# Reshaping a nanobody against a YdhG-like protein

The surface this nanobody covered was a mix of strands and loops on a YdhG-like domain-containing protein from Bacteroidota. Tyrosine, phenylalanine and methionine side chains offered places to pack, while arginine and lysine supplied positive charge. The binder, a 126-residue VHH, reached this surface with all three of its binding loops, CDR1 to CDR3.

Target sequence: MSTVAFKSIEAYHAQFPQEVKTRLQKLFQILQQELPGAEICFRYNMPTFRYTKNVVHYAAFTAHIGFYPTPKPILFFKNELSTFKTSKGAIQFQHNQPMPWELIKTIVRYRLKQV

Starting binder sequence: QVQLVESGGGLVQAGGSLRLSCAASGNISDIKSVGWYRQTPGSQRELVATILADGGYYAGNTNYVDSVKGRFTISGDNAKNTVYLQMSSLKPEDTAVYYCNLELLEDGEDDEDSYWGQGTQVTVSS

A model of the two together, with the target as the first chain:
């Protein structure tokens, strides 16, 4: 299988408008801080943090940032996520809403305990 | 199980257009990456274009190799679970077998679910 990944996380972020780029950069910094020593790579053409398995992914879309911490954290934090659009394995953070940085940290810490 | 069916290839004169289709069926998660790759004999498959879907909608997250920017457009039809590659201003160097690839996001497990079609030939004559 041959895949072409983005050259770097910075190159990935740089393709988006400045407001989105700033959010992605902060999200990346939080993930780097919360997941020390994780491999940073691209899976599914998304920035991915990984130890022996994928821990979280994220991606930017036209109207939102998608965050993919796997299904169990989403179910566990269902009440805290009530104002966000979610699916089985995905959370959407709309560009026109404030980012819930503290909730993101909490979700990532929960996810880290699973790995 | 996911099956991918590619169609739309053929012979076309330089400057012409083709639209490739990749219809997906089976157990498909809400988040997925669909890509078109191409390959000539003796070379590795080259990424051509990708589109990412979130919540079943193909929206706004596309990537293209530089050689096709402005000429090719990747898009999706959520109702048909189908991704298209619209190819315009075709050149002889676009001649290749085009493959559709689907990567499904798993729940954090190590296995990557990656599916390929059998390919469709595109031949661009001068």
């Amino acid at each position: 299988m041959s895949t072409v990944a983005f050259k770097s996380i910075e190159a990935y972020h740089a393709q988006f408008p400045q407001e989105v780029k700033t959010r992605l950069q902060k999200l990346f910094q939080i993930l780097q801080q919360e997941l020390p020593g994780a491999e940073i790579c691209f899976r599914y053409n998304m920035p991915t943090f990984r130890y022996t398995k994928n821990v979280v992914h994220y991606a930017a879309f036209t109207a939102h940032i998608g965050f993919y911490p796997t299904p169990k954290p989403i179910l566990f934090f269902k009440n805290e996520l009530s104002t966000f659009k979610t699916s089985k394995g995905a959370i959407q953070f709309q560009h026109n809403q404030p980012m819930p940085w503290e909730l993101i940290k909490t979700i990532v810490r929960y996810r880290l305990k699973q790995v | 199980q996911v099956q991918l069916v590619e169609s739309g290839g053929g012979l076309v004169q330089a400057g012409g257009s083709l639209r490739l289709s990749c219809a997906a069926s089976g157990n498909i998660s809400d988040i997925k990456s669909v890509g078109w790759y191409r390959q000539t004999p003796g070379s590795q498959r080259e990424l051509v274009a990708t589109i990412l879907a979130d919540g079943g909608y193909y929206a706004g997250n596309t990537n293209y190799v530089d050689s096709v920017k402005g000429r090719f457009t990747i898009s999706g039809d959520n109702a048909k679970n189908t991704v298209y590659l619209q190819m315009s201003s075709l050149k002889p160097e676009d001649t290749a077998v085009y493959y559709c690839n689907l990567e499904l996001l798993e729940d954090g497990e190590d296995d990557e679910d990656s599916y390929w079609g059998q390919g469709t030939q595109v031949t661009v004559s001068s």

All structures and binding effects here were computed, and none was measured in an experiment. Residues are numbered sequentially along each chain, without an antibody numbering scheme. A script made each variant from the best design so far, called the incumbent, and the two were then compared.

## L52R and D110F

The binder's Leu52, in CDR2, rested against target Met46 and Phe61. Its Asp110, in CDR3, formed a salt bridge with target Arg50 and touched Lys53. In the L52R/D110F variant, the predicted hold on the target was weaker.

No reliable pose emerged, so the new contacts were unknown. Putting a charge against a nonpolar patch could have hurt, as could removing a salt bridge. The starting design stayed.

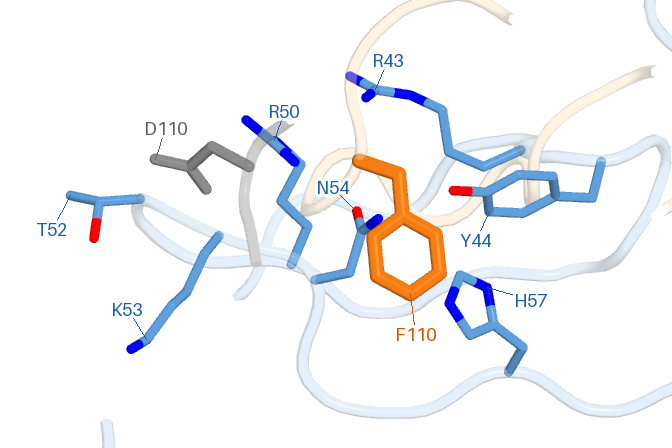
D110F overlaid on the earlier pose near target Arg50 and Lys53, with the old side chain in gray, the new one in orange and target residues in blue. The close-ups each come from a single predicted structure, whose polar contacts are dashed; the discussion ignores those that don't recur across predictions.

## D54L and E103I

Asp54 in CDR2 lay against target Phe61 and Tyr68 and hydrogen-bonded to His64 and Tyr68. Glu103 in CDR3 leaned on target Tyr44. With both replaced, the variant was predicted to bind less strongly than the incumbent.

Its placement was uncertain. Leucine cannot make aspartate's side-chain hydrogen bonds, which was one plausible cost, and neither replacement was kept.

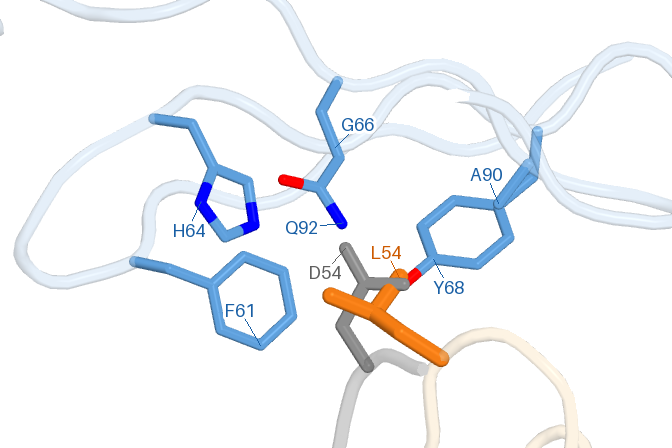
D54L among target Phe61, His64 and Tyr68.

## L52K and E103W

Lysine replaced the binder's Leu52, beside target Met46 and Phe61, and tryptophan replaced its Glu103, beside target Tyr44. The variant lost predicted affinity and was dropped.

Again there was no dependable pose. Lysine, like arginine, may have been a poor partner for methionine and phenylalanine, although the bulky tryptophan could also have been responsible.

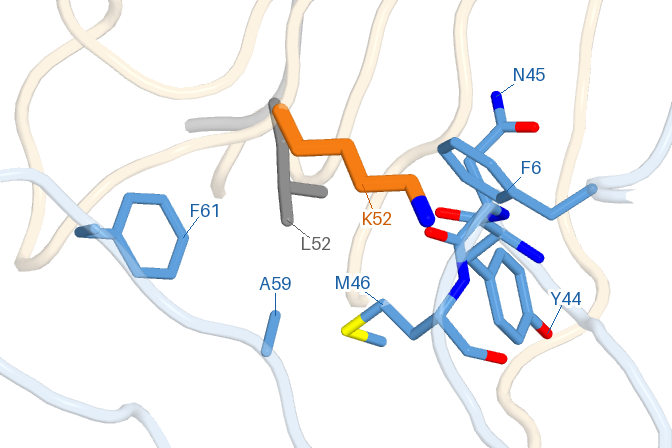
L52K overlaid on the earlier pose near target Met46 and Phe61.

## L52F and E109S

This time the binder's Leu52, with its contacts to target Met46 and Phe61, became phenylalanine. Glu109 in CDR3, which only grazed target Lys53, became serine. The pair severely compromised modelled affinity and was discarded.

The variant could not be placed with confidence. Phenylalanine kept the position nonpolar, so any trouble there probably came from the ring's size or shape. Removing an acid near a lysine may have added to it.

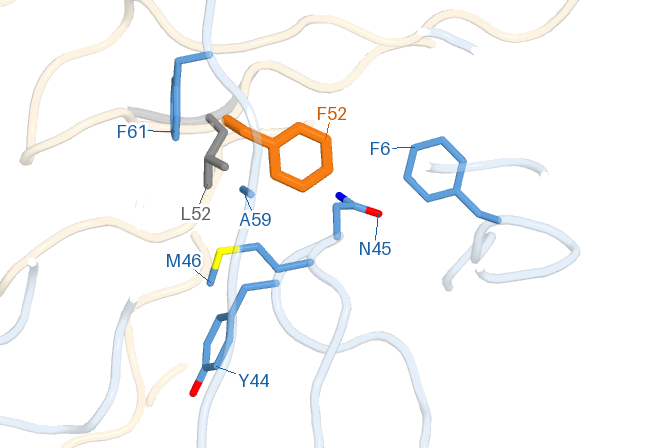
L52F overlaid on the earlier pose near target Met46, Ala59 and Phe61.

## S33L and E103K

Ser33 in CDR1 touched target Tyr44 and hydrogen-bonded to Asn45, while the binder's Glu103 met the same tyrosine. Swapping in S33L and E103K left the nanobody a stronger predicted binder, and this variant became the incumbent.

Both new side chains lay against target Tyr44. The bond to Asn45 disappeared, as did the packing and salt bridge between binder Glu112 and target Arg43. Leucine and the long hydrocarbon stem of lysine may have covered the tyrosine well enough to outweigh those losses, but their separate contributions were unknown.

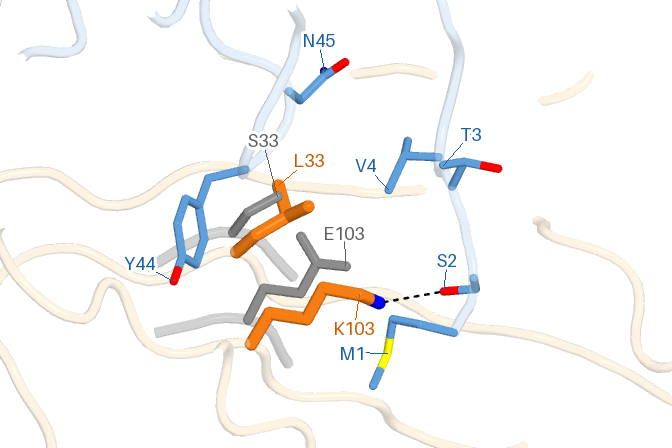
S33L and E103K near target Tyr44 and Asn45.

## L52Y and D107I

The binder's Leu52 still sat on target Met46 and Phe61, and Asp107 in CDR3 touched Pro71 in a target helix. Replacing them with tyrosine and isoleucine was flagged for a large predicted loss of affinity.

Yet Tyr52 reached target Tyr44, Met46, Phe61 and Tyr68, and Ile107 met target His57 and Tyr68. Meanwhile, binder Leu105 lost its contact with His57. The newcomers may have crowded a surface that Leu105 already served, so touching more residues was no guarantee of a better fit. The incumbent stood.

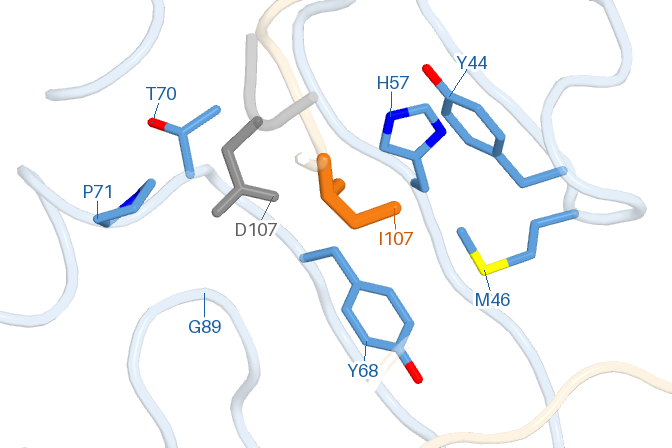
D107I near target His57, Tyr68 and Pro71.

## L33D and D54S

The binder's Leu33 covered target Tyr44, and its Asp54 touched target Phe61 and bonded to His64 and Tyr68. In the L33D/D54S variant, the computed hold on the target was far weaker.

No trustworthy pose was available. Trading nonpolar packing for a charge in CDR1, while shortening a hydrogen-bonding side chain in CDR2, could have loosened both loops at once. Neither replacement went forward.

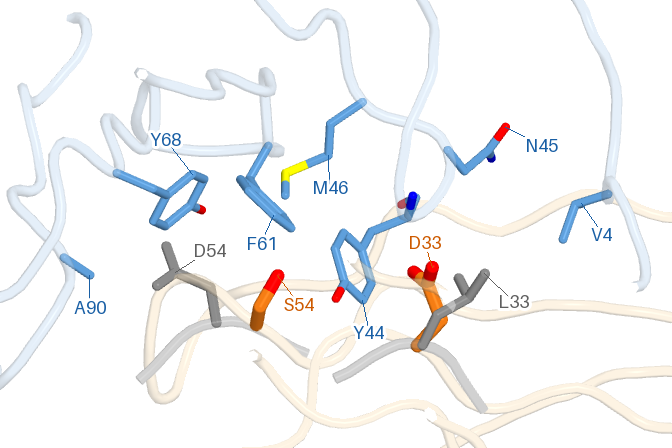
L33D and D54S overlaid on the earlier pose near target Tyr44, Phe61 and Tyr68.

## K103L and L104P

These CDR3 neighbors both engaged target Tyr44, Lys103 by packing and Leu104 through a backbone hydrogen bond. The variant was predicted to bind far less strongly than the incumbent and was set aside.

Its contacts could not be established. Proline restricts the backbone and leucine removes lysine's charge, so either replacement, or their combination, might have unsettled the loop.

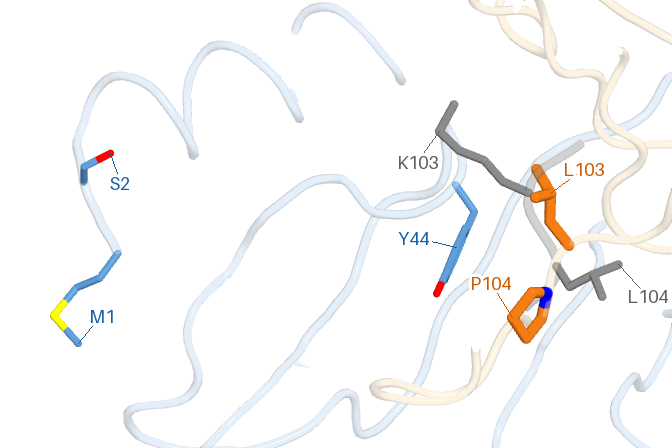
K103L and L104P with target Met1, Ser2 and Tyr44.

## Y57Q and D111N

Tyr57 in CDR2 just brushed target Lys85, and Asp111 in CDR3 had a similarly faint contact with target Tyr44. The variant kept about the same predicted affinity, so the incumbent remained.

Gln57 skimmed target Phe61 and Thr62, and Asn111 had no lasting partner. Both binder positions seemed to contribute little in this design.

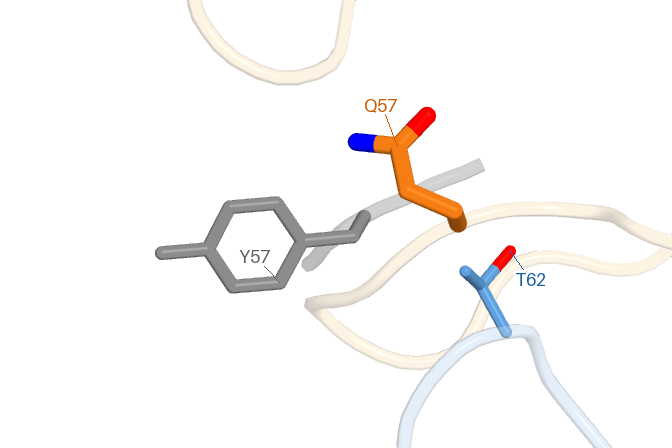
Y57Q near target Thr62, with the two binders superimposed.

## L33W and E112I

The binder's Leu33 and its CDR3 residue Glu112 both rested on target Tyr44. Replacing them with tryptophan and isoleucine left modelled affinity about where it was.

Both still met Tyr44, and Trp33 hydrogen-bonded to target Asn45. The pose shifted: binder Tyr58 reached target Phe61, binder Asn61 made a backbone hydrogen bond to Asn45, and binder Glu106 touched target Lys88. Binder Leu105, however, left target His57. Gains and losses may have cancelled, and the variant was not adopted.

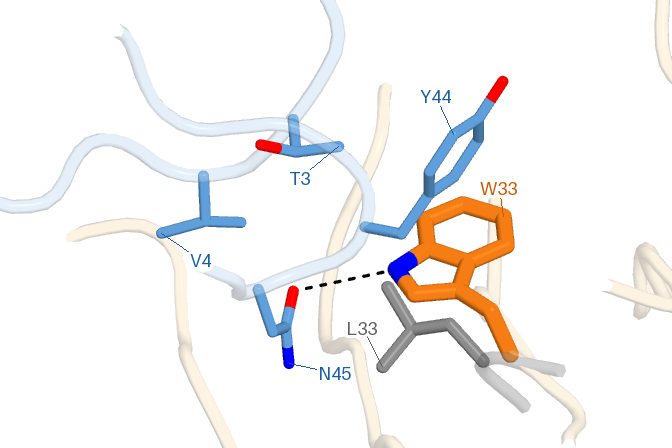
L33W beside target Tyr44 and Asn45.

## L104W and D110V

The binder's Leu104 bonded through its backbone to target Tyr44, and its Asp110 paired with target Arg50. Swapping in L104W and D110V gave a roughly equal predicted binder, and the incumbent was retained.

Neither new residue kept a steady contact. The contacts did not explain this tolerance, though it suggested that the Asp110 salt bridge was dispensable.

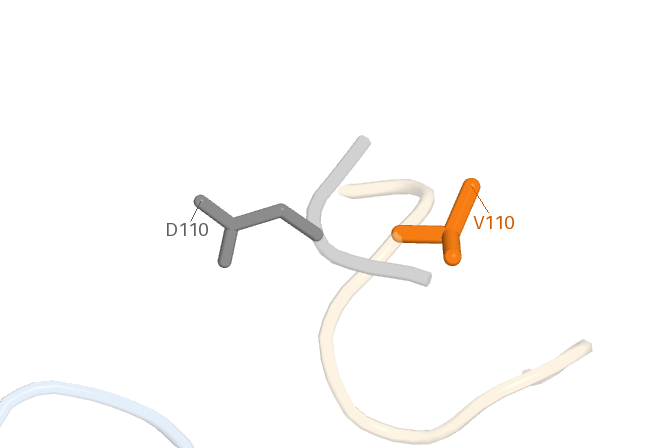
D110V in the superimposed binders, with no target residue close enough to draw.

## D54L and D107S

The binder's Asp54 packed against target Phe61 and Tyr68 and bonded to His64 and Tyr68, while its Asp107 touched target Pro71. The prediction flagged a loss of affinity, and the variant was dropped.

Leu54 preserved the packing but lost both hydrogen bonds, and Ser107 only grazed target Thr70. This suggested that nonpolar contact alone was insufficient at binder position 54, although the loss of Asp107 might also have mattered.

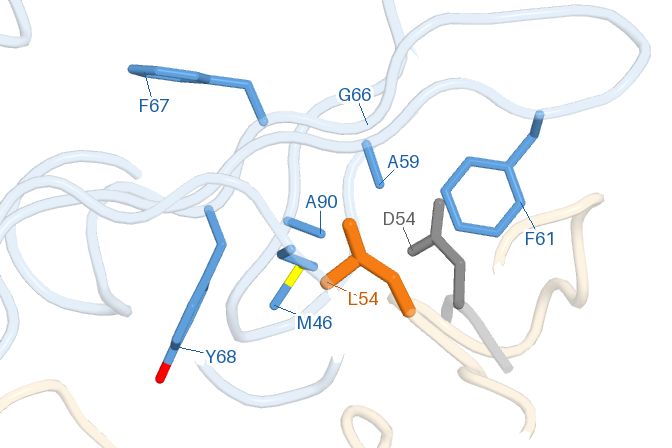
D54L near target Met46, Phe61 and Tyr68.

## L33A and S114N

The binder's Leu33 lay on target Tyr44, whereas Ser114 in CDR3 had no regular target contact. In the L33A/S114N variant, the expected hold on the target was weaker.

Ala33 still touched target Tyr44, and Asn114 remained unengaged. The simplest inference was that a methyl group covered the ring less well than leucine did. The incumbent stayed.

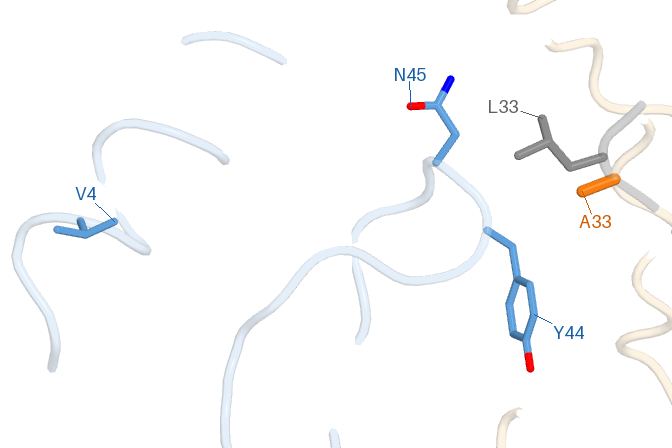
L33A near target Val4, Tyr44 and Asn45.

## E106V and E112W

In CDR3, Glu106 lightly brushed target Tyr44 and Glu112 packed against it. The variant was computed to bind about as strongly as the incumbent and was not kept.

Val106 grazed target Pro71, while Trp112 lay against target Tyr44 and Met46 and made a backbone hydrogen bond to Tyr44. As the pose shifted, binder Asp54 bonded to target Gln92 and binder Tyr58 met target Phe16 and Phe61. Binder Leu105 lost both target Tyr44 and His57, possibly offsetting those additions.

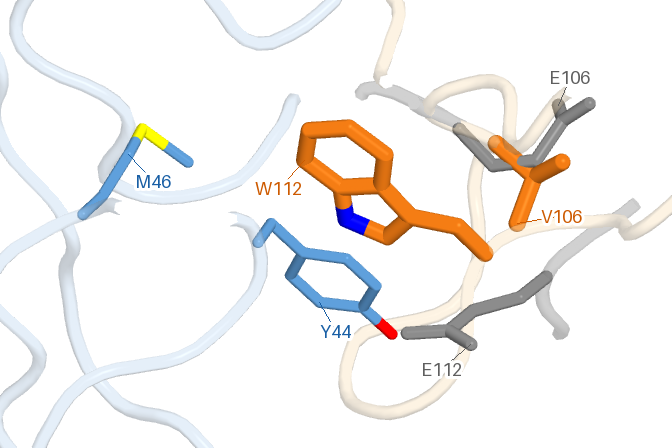
E106V and E112W near target Tyr44 and Met46, with the two binders superimposed.

## Y58L and G108N

Tyr58 in CDR2 had no stable target contact. Gly108 in CDR3 made only glancing contacts with target Lys53, Asn54, Thr70 and Arg111. The variant gained predicted affinity and became the incumbent.

Leu58 found no steady partner, and Asn108 merely skimmed target Tyr44 and Asn54. Next door, however, binder Glu109 gained a backbone-to-backbone hydrogen bond with Asn54. Replacing a flexible glycine may have favored a loop shape that allowed this bond, although a contribution from Y58L could not be excluded.

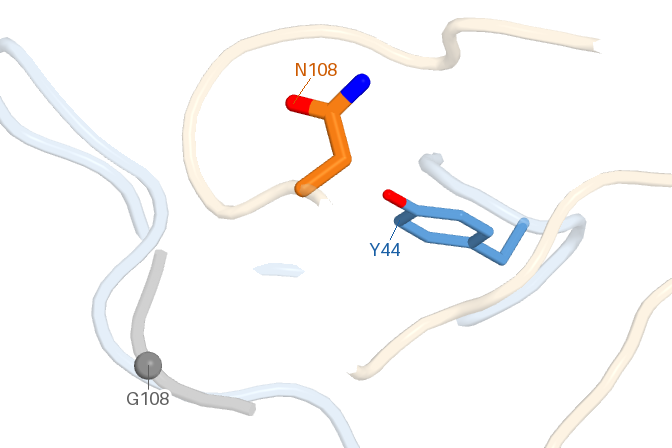
G108N near target Tyr44, with the two binders superimposed.

## A53V and L104P

Ala53 in CDR2 scarcely reached target Phe61, and binder Leu104 now only brushed target Tyr44. Together, the replacements boosted predicted affinity, and both were kept.

Val53 had no persistent contact, while Pro104 made a backbone hydrogen bond to target Tyr44. Binder Asn108 and Asp111 also gained bonds to that tyrosine, and Asp111 formed a salt bridge with target Arg50. Proline may have steadied CDR3 in a useful shape. Because L104P had fared very poorly alongside K103L, any such benefit seemed to depend on its surroundings, perhaps on Lys103 or Asn108. The share due to A53V remained unknown.

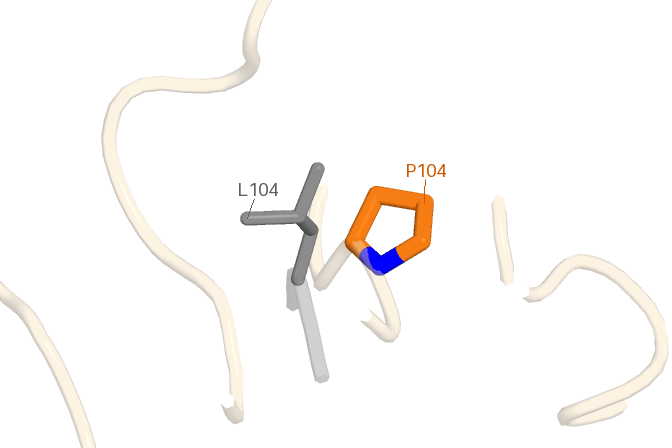
L104P, with no target residue close enough to draw.

## The resulting design

The best design overall carried S33L, A53V, Y58L, E103K, L104P and G108N. Its predicted binding was far better than that of the starting design, and its interface was modelled with confidence.

Final binder sequence: QVQLVESGGGLVQAGGSLRLSCAASGNISDIKLVGWYRQTPGSQRELVATILVDGGYLAGNTNYVDSVKGRFTISGDNAKNTVYLQMSSLKPEDTAVYYCNLKPLEDNEDDEDSYWGQGTQVTVSS

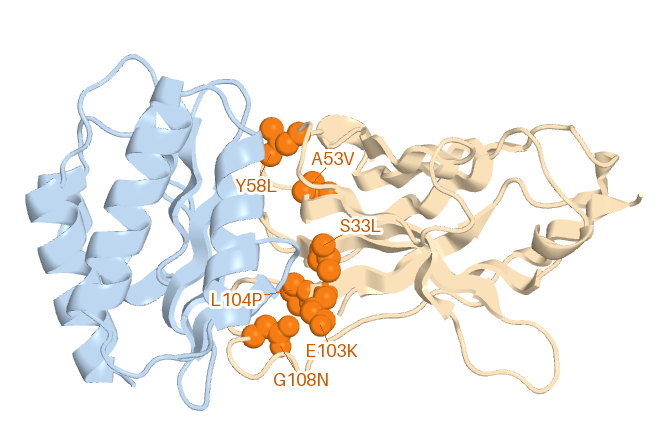
The whole final complex, with the target in pale blue, the binder in pale orange and side chains that differ from the start as orange spheres.

## What this target wants from a binder

The predictions favored a binder that surrounded target Tyr44. Leucine at binder position 33 and lysine at 103 packed against it, while Pro104, Asn108 and Asp111 supplied hydrogen bonds. Position 33 seemed to need a sizeable nonpolar side chain: tryptophan was tolerated, whereas variants with alanine or aspartate lost ground. So did every variant with isoleucine, tryptophan or leucine at 103.

Across target Met46, His57, Phe61 and Tyr68, the favored designs retained binder Leu52, Asp54 and Leu105. Position 52 appeared to suit a medium-sized aliphatic side chain, and position 54 one that could both pack and hydrogen-bond to Tyr68.

The target's basic residues were met by an acidic CDR3. In the final model, binder Asp107 paired with target Lys88, Glu109 with Arg111, and Asp111 with Arg43 and Arg50. Loop shape seemed to help bring these partners together.

Because replacements always came in pairs, these preferences remained inferences. Within that limit, the predictions argued against positive or aromatic side chains at binder position 52, against giving up the aspartates at 54 and 107, and against adding bulk that cost Leu105 its contacts.